Engineer: The target is the bacterial small ribosomal subunit protein bS6: MKRYETIIITLPDLAPEDRDDVFEKLKALILKEGTTIIKFDEWGLKNLAYEIRKQARGHYACVDYAGGMGLVKELERIMSIDDRIMKYMTVLIDNEFDPASMEEDTKSDSAEEEVKSDSAPDVPDDSEVSEKEESASIDANSEEGA

The starting minibinder is: QNFDDYFTDEEKKELGEYFYGDIEELLPNLSNEKVKKLLLYALGWIANIANPPPSPAVERIYEIAKLLKKKLQQ

Predicted starting complex, target first:
């Protein structure tokens, strides 16, 4: 079985329901062949370096899946006739892929609650060592610059 | 630069197929003209994907472009 990723650019102004309909149609086509979707990742709205169909922006998504070349050809044929899709590209990622090799289940490692400090301990500066537990102050470094 | 208009629809389909095919197997038999077209096609995509999240496709497109450049230099 082969691993592919398809990058999909949809019209920037699609209603959320129309965009979801596009994506669900593509996912259904992939799953119809009895294949595996590894990841479906929406990259979001992006400015284009060059216009596509007179649009200066596009909504990017990337689907990572396992299947055969016949599936890819059918998927790209369907995308080529959907007016909501401006552009697409499929890339072979792995020529011999075993979906079972990616079944390392890592779900169990997120059960630990981070330290909760409901009480604000009143301690001198030498207790500032626990600042690592307040990672929110580290995240406050993100600015509205974008 | 409007890379979307540089190739005809037929050319885009043909060139795109190389990226989900076995390009390493095909590369030795490609003409320099075809290799140049494939490289330009890849660079057009790279330009539009600027600042993507990590993605195997993005990494692979860069790798293919490097292979194409090396082929032209032989």

How does it sit?

Analyst: Every structure and binding outcome here comes from computation, not measurement. The binder lies across the target's sheet, with Trp45 against target Ile7, Ile9 and Lys87 through Met89. Binder Phe19 pairs backbones with target Leu92, and binder Tyr20 reaches a target helix. Binder Asn48 meets the target loop around Tyr50.

Engineer: Is I49V+R60Q likely to harm binding?

Analyst: Yes, likely harmful. In binder helix 3, Val49 keeps isoleucine's contact with target Trp43 and adds target Tyr60. In helix 4, Gln60 rests on target Val91 as arginine does. These contacts don't explain the loss, and either swap could be responsible.

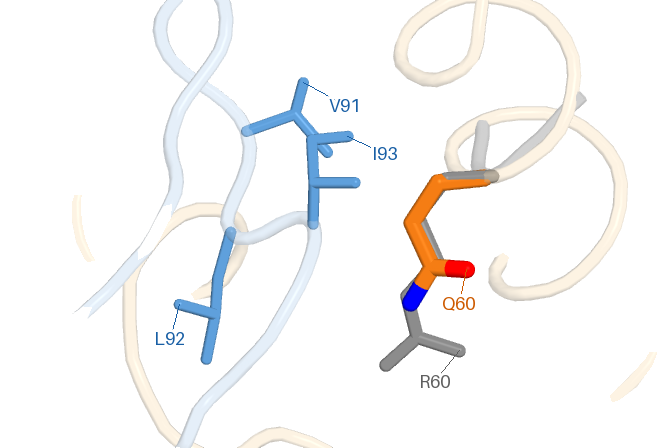
R60Q near target Val91, Leu92 and Ile93, with the old side chain gray, the new one orange and target residues blue. Throughout, dashed lines are the polar contacts of just the one model drawn; a bond that most other predictions lack is treated as absent in the text.

Engineer: Is G21L+P52A a gain, a loss or neutral?

Analyst: A predicted gain, so this becomes the parent. Both swaps are in binder loops. Gly21 only grazes the target, whereas leucine settles on target Met69, plausibly burying nonpolar surface. Ala52 keeps proline's contact with target Trp43, while binder Asn48 loses some hold on the target loop. Neither swap can take sole credit.

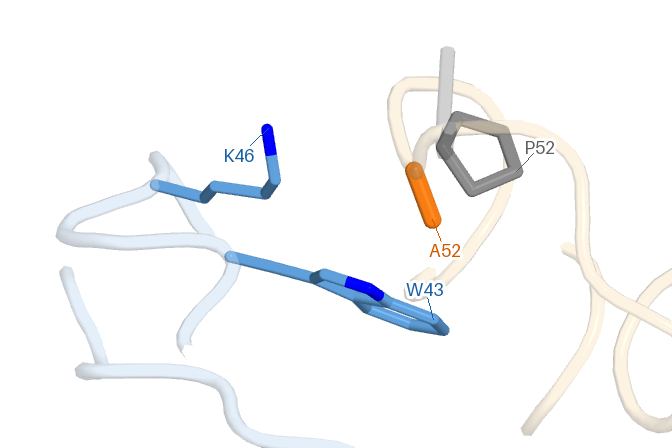
P52A beside target Trp43 and Lys46.

Engineer: True or false: L21Y changes binding very little.

Analyst: True, as modelled. Tyrosine leans on target Met69 just as leucine does, so the ring seems to add nothing. The parent keeps Leu21.

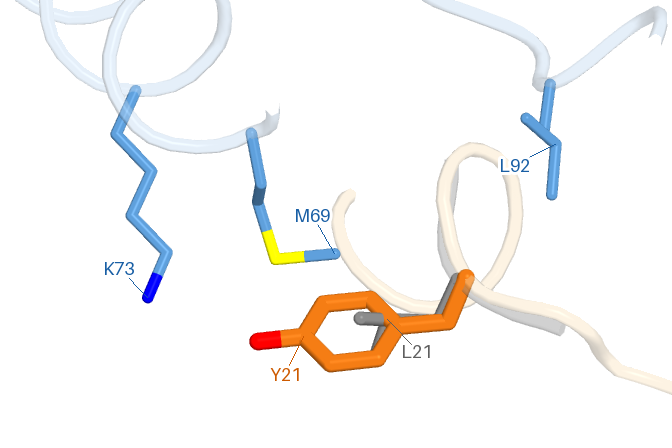
L21Y near target Met69, Lys73 and Leu92.

Engineer: Would F19A hurt?

Analyst: Yes, it is expected to. In binder helix 1, alanine retains the contact with target Met89 and the backbone bond to target Leu92, and even touches target Val91. Binder Tyr20 gains a backbone bond to target Thr90. Still, a methyl group probably covers Met89 less well than a ring.

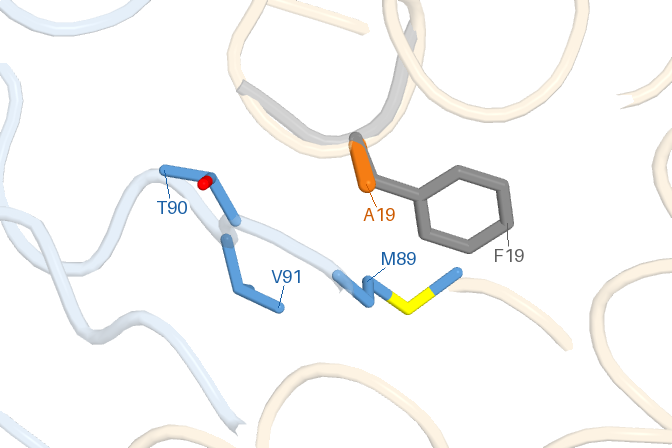
F19A beside target Met89, Thr90 and Val91.

Engineer: How would you label N48L?

Analyst: A computed gain, and the new parent. In binder helix 3, asparagine hydrogen-bonds to target Tyr50 and the backbone of target Ala49. Leucine gives up those bonds but nestles among the target's Leu48, Tyr50, Ile52 and Lys87, keeping the backbone bond to target Tyr60. Burying this largely nonpolar patch apparently outweighs the lost bonds.

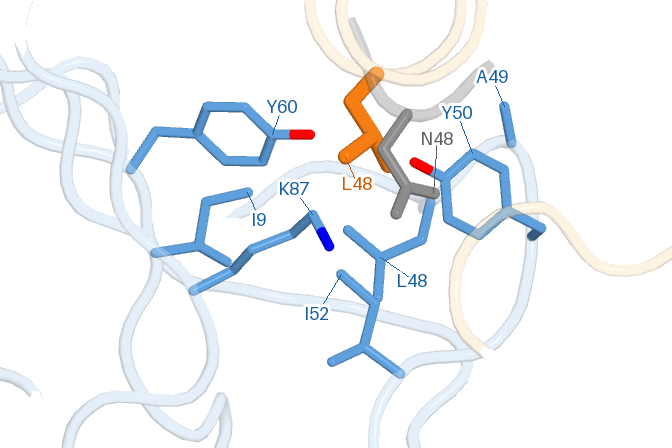
N48L among target Leu48, Tyr50, Ile52 and Lys87.

Engineer: True or false: L21T+L48N makes little difference.

Analyst: False; predicted binding deteriorates. Binder Thr21 still touches target Met69. Binder Asn48 recovers its hydrogen bonds but leaves target Leu48, Ile52 and Lys87. That undoes the previous step and is the likely cause, though threonine may contribute.

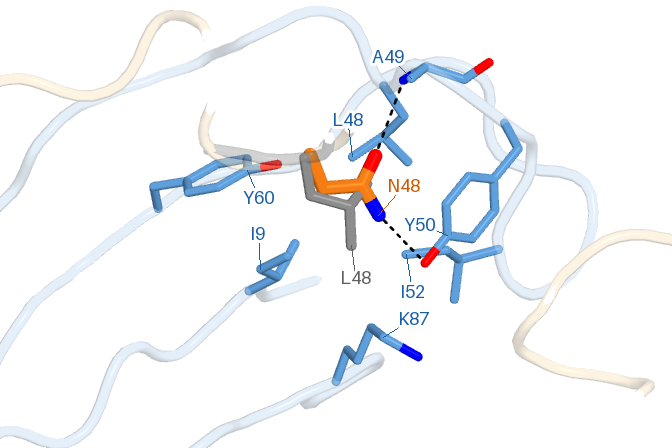
L48N near target Ala49, Tyr50 and Ile52.

Engineer: Is E17K likely to be harmful?

Analyst: No, likely neutral. Glu17, in binder helix 1, only brushes target Lys73, and lysine finds no lasting contact. Charge seems unimportant this far out, and the swap isn't kept.

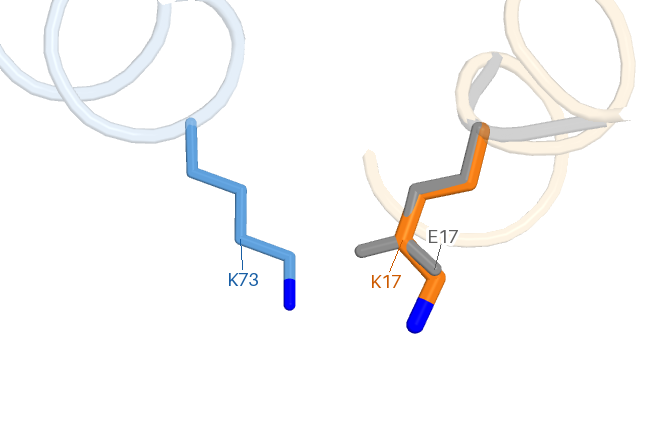
E17K near target Lys73.

Engineer: Gain, loss or neutral for L48H+A57G?

Analyst: A predicted loss. Binder His48 keeps leucine's neighbors and adds hydrogen bonds to target Ala49 and Tyr50, though burying a polar ring may carry a cost. In binder helix 4, Ala57 fits against target Glu5, Ile7 and Val91; glycine keeps only the backbone bond to Glu5, and binder Pro56 slips off that residue too. Losing the methyl is a plausible cause, but the swaps can't be separated.

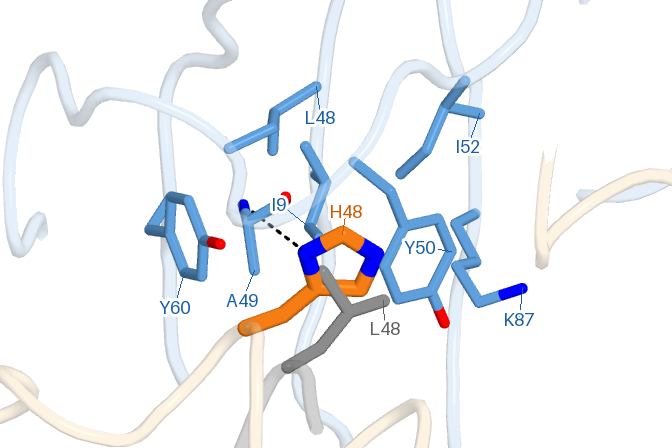
L48H among target Leu48, Ala49, Tyr50 and Ile52.

Engineer: True or false: F19M leaves binding much the same.

Analyst: True in the prediction, so Phe19 stays. Methionine preserves the contact with target Met89 and the backbone bond to target Leu92. Given the alanine result, this position seems to need nonpolar bulk, aromatic or not.

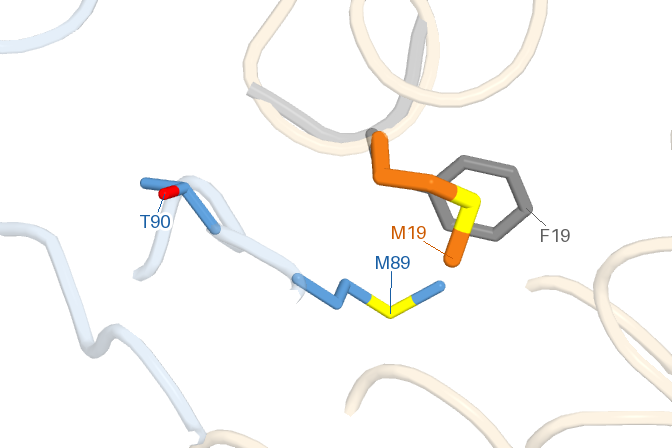
F19M beside target Met89 and Thr90.

Engineer: Does D22Y stand to harm binding?

Analyst: No, it is likely neutral. Asp22, in a binder loop, skims target Leu92 and Asn95. Tyrosine lies against Leu92, but perhaps too near the interface's edge to matter. It isn't carried forward.

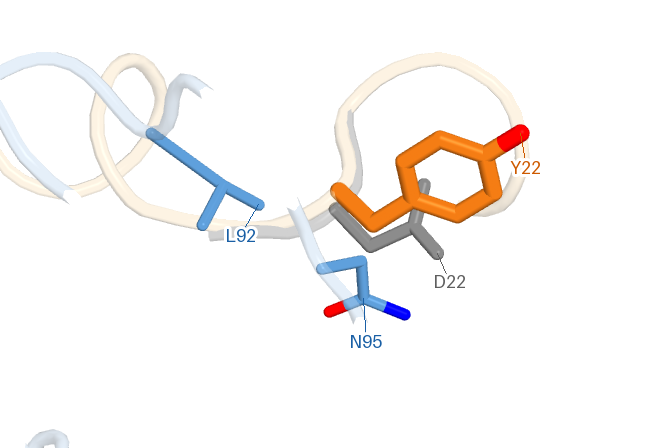
D22Y near target Leu92 and Asn95.

Engineer: Which label fits L48Y+A57H?

Analyst: A large predicted loss. Binder Tyr48 keeps leucine's contacts and bonds to the backbone of target Tyr50. Binder His57 extends beyond alanine's site to target Thr6 and Met89. Meanwhile binder Asp4 and Gly44 lose their hold on target Tyr50, and binder Ser55 loses its hydrogen bond to target Glu5. Together, the bigger rings seem to push neighboring contacts apart.

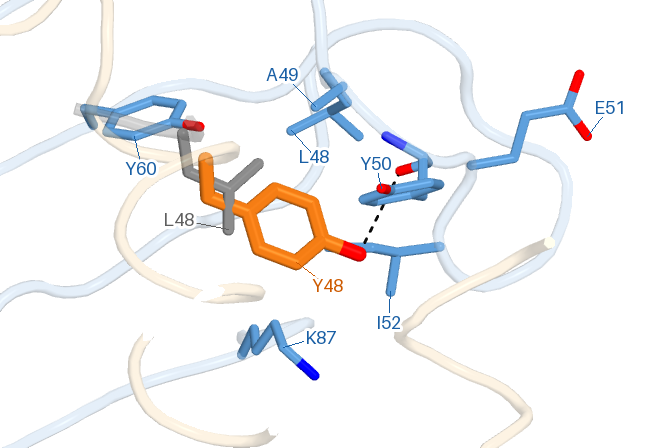
L48Y among target Leu48, Tyr50, Ile52 and Lys87.

Engineer: True or false: F19E+P56R has little effect.

Analyst: False; modelled binding deteriorates sharply. Binder Glu19 keeps phenylalanine's contacts but puts a charge against nonpolar target Met89, which binder Tyr41 no longer touches. In binder helix 4, Pro56 rests on target Glu5 and Ile93; arginine keeps only Ile93 and approaches the similarly positive target Arg3. Binder Ser55 also loses its bond to Glu5. Either new charge could be costly.

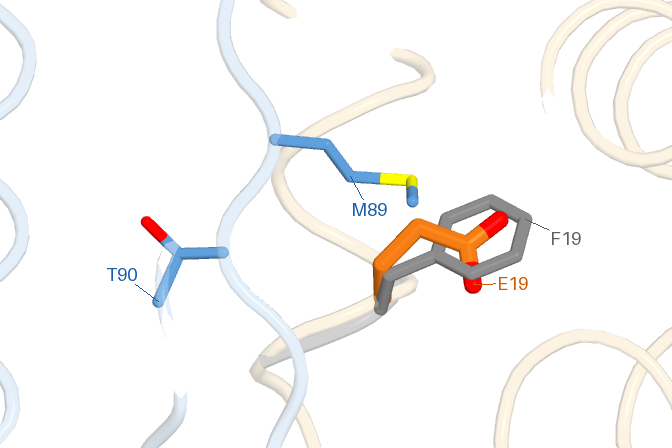
F19E beside target Met89 and Thr90.

Engineer: Is A57W likely to be damaging?

Analyst: Yes, likely harmful. Tryptophan keeps alanine's contacts and reaches target Met89, bonding to its backbone. But binder Ser55 loses its bond to target Glu5, and binder Ile61 leaves target Val91. As a lone swap, it suggests that bulk here wedges the helix away from the sheet.

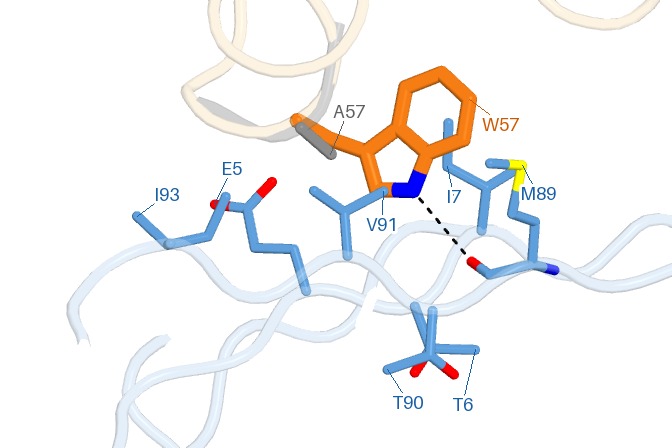
A57W against target Glu5, Ile7, Met89 and Val91.

Engineer: How does D22E+L48Q classify?

Analyst: Neutral, by the prediction, so the parent stands. The longer binder Glu22 reaches target Asn95 with a hydrogen bond. Binder Gln48 stays on target Leu48 and Tyr50, trading target Ile52 and Lys87 for bonds to that loop's backbone. A polar residue may be workable here, unless Glu22 masks a cost.

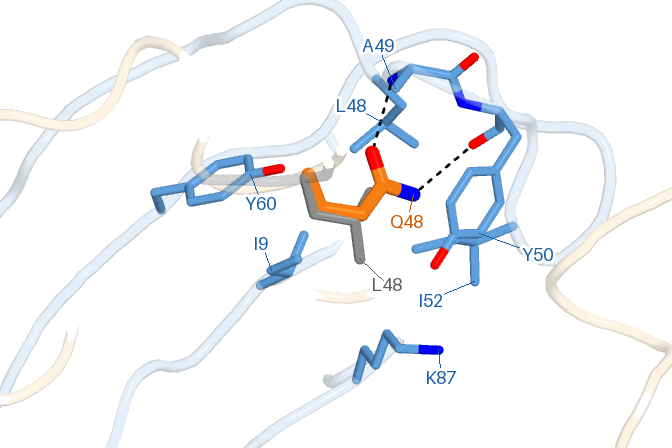
L48Q near target Leu48, Ala49 and Tyr50.

Engineer: True or false: A47V+L48H hardly alters binding.

Analyst: False; it is expected to weaken. In binder helix 3, Ala47 is only just within reach of target Ala49 and Tyr50, and valine presses on both. Binder His48 again adds hydrogen bonds, but binder Asp4 stops resting on target Tyr50 and Ile52. Crowding is possible. Histidine features in both losing pairs that contain it, yet never appears alone.

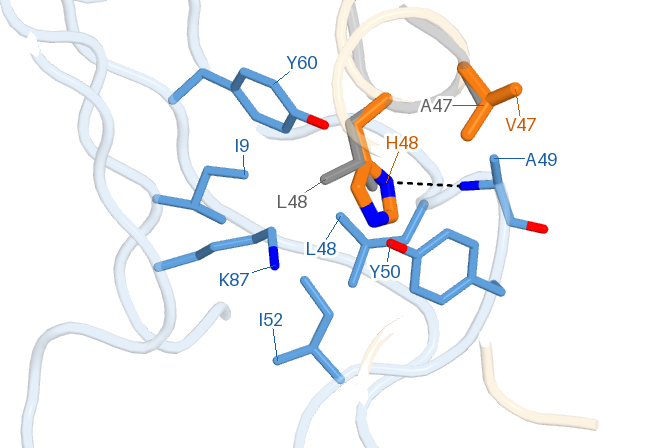
A47V+L48H beside target Ala49, Tyr50 and Ile52.

Engineer: Should D22N be harmful?

Analyst: No, likely neutral. Asparagine sits as loosely by target Leu92 and Asn95 as aspartate does, so the charge appears dispensable. Asp22 stays.

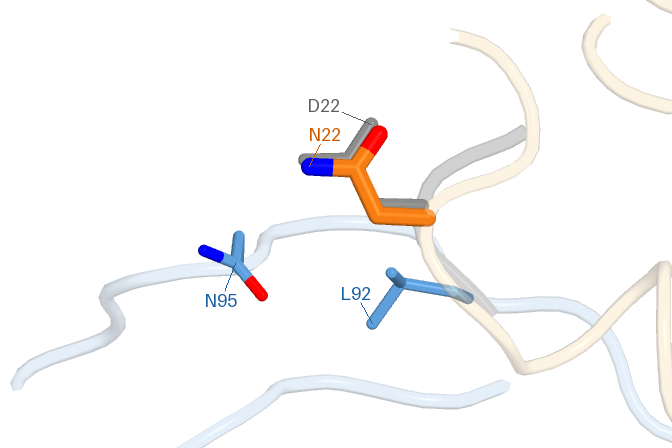
D22N near target Leu92 and Asn95.

Engineer: And the label for N2D?

Analyst: Neutral, as computed, and it isn't kept. Near the binder's amino terminus, Asn2 hydrogen-bonds to the backbone of target Glu51, while aspartate scarcely makes contact. That bond apparently contributes little.

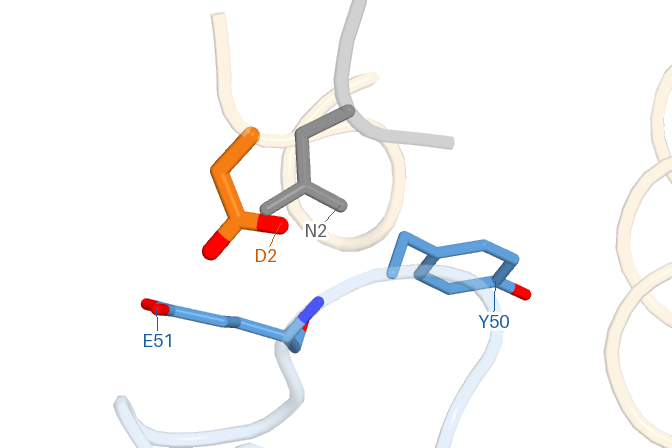
N2D near target Tyr50 and Glu51.

Engineer: Which design comes out best?

Analyst: The one carrying G21L+N48L+P52A, which is predicted to bind far better than the start, with a confidently modelled interface.

Its sequence is: QNFDDYFTDEEKKELGEYFYLDIEELLPNLSNEKVKKLLLYALGWIALIANAPPSPAVERIYEIAKLLKKKLQQ

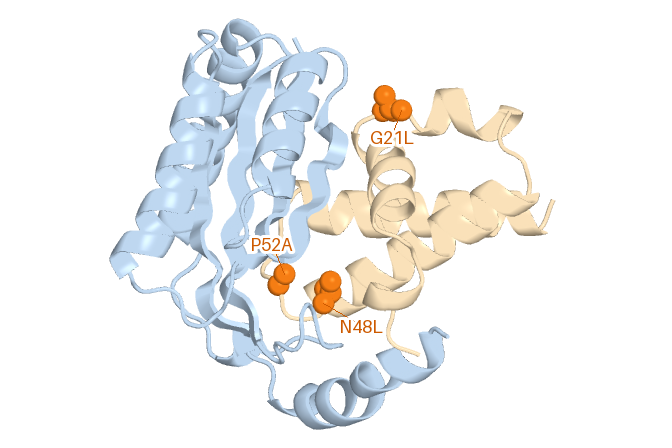
The final complex, with the target pale blue, the binder pale orange and the side chains changed from the start as orange spheres.

Engineer: So what does this target want from a binder?

Analyst: The predictions favor nonpolar coverage with a close fit. On the binder, that means leucine at 48 against the target's Tyr50 loop, phenylalanine or methionine at 19 over target Met89, and a small alanine at 57 against the sheet. Leucine or tyrosine suits 21, on target Met69, though Leu21's gain comes paired with Ala52. Binder Trp45 and Tyr20 make broad contacts but go untested, while binder positions 2, 17 and 22 tolerate the swaps tried.

The predictions disfavor alanine at binder position 19 and bulk at 57. Combined swaps also cast doubt on glycine at 57, polar rings at 48 and new charges near target Met89 or Arg3. Extra hydrogen bonds do not reliably improve predicted binding, especially when neighboring contacts give way.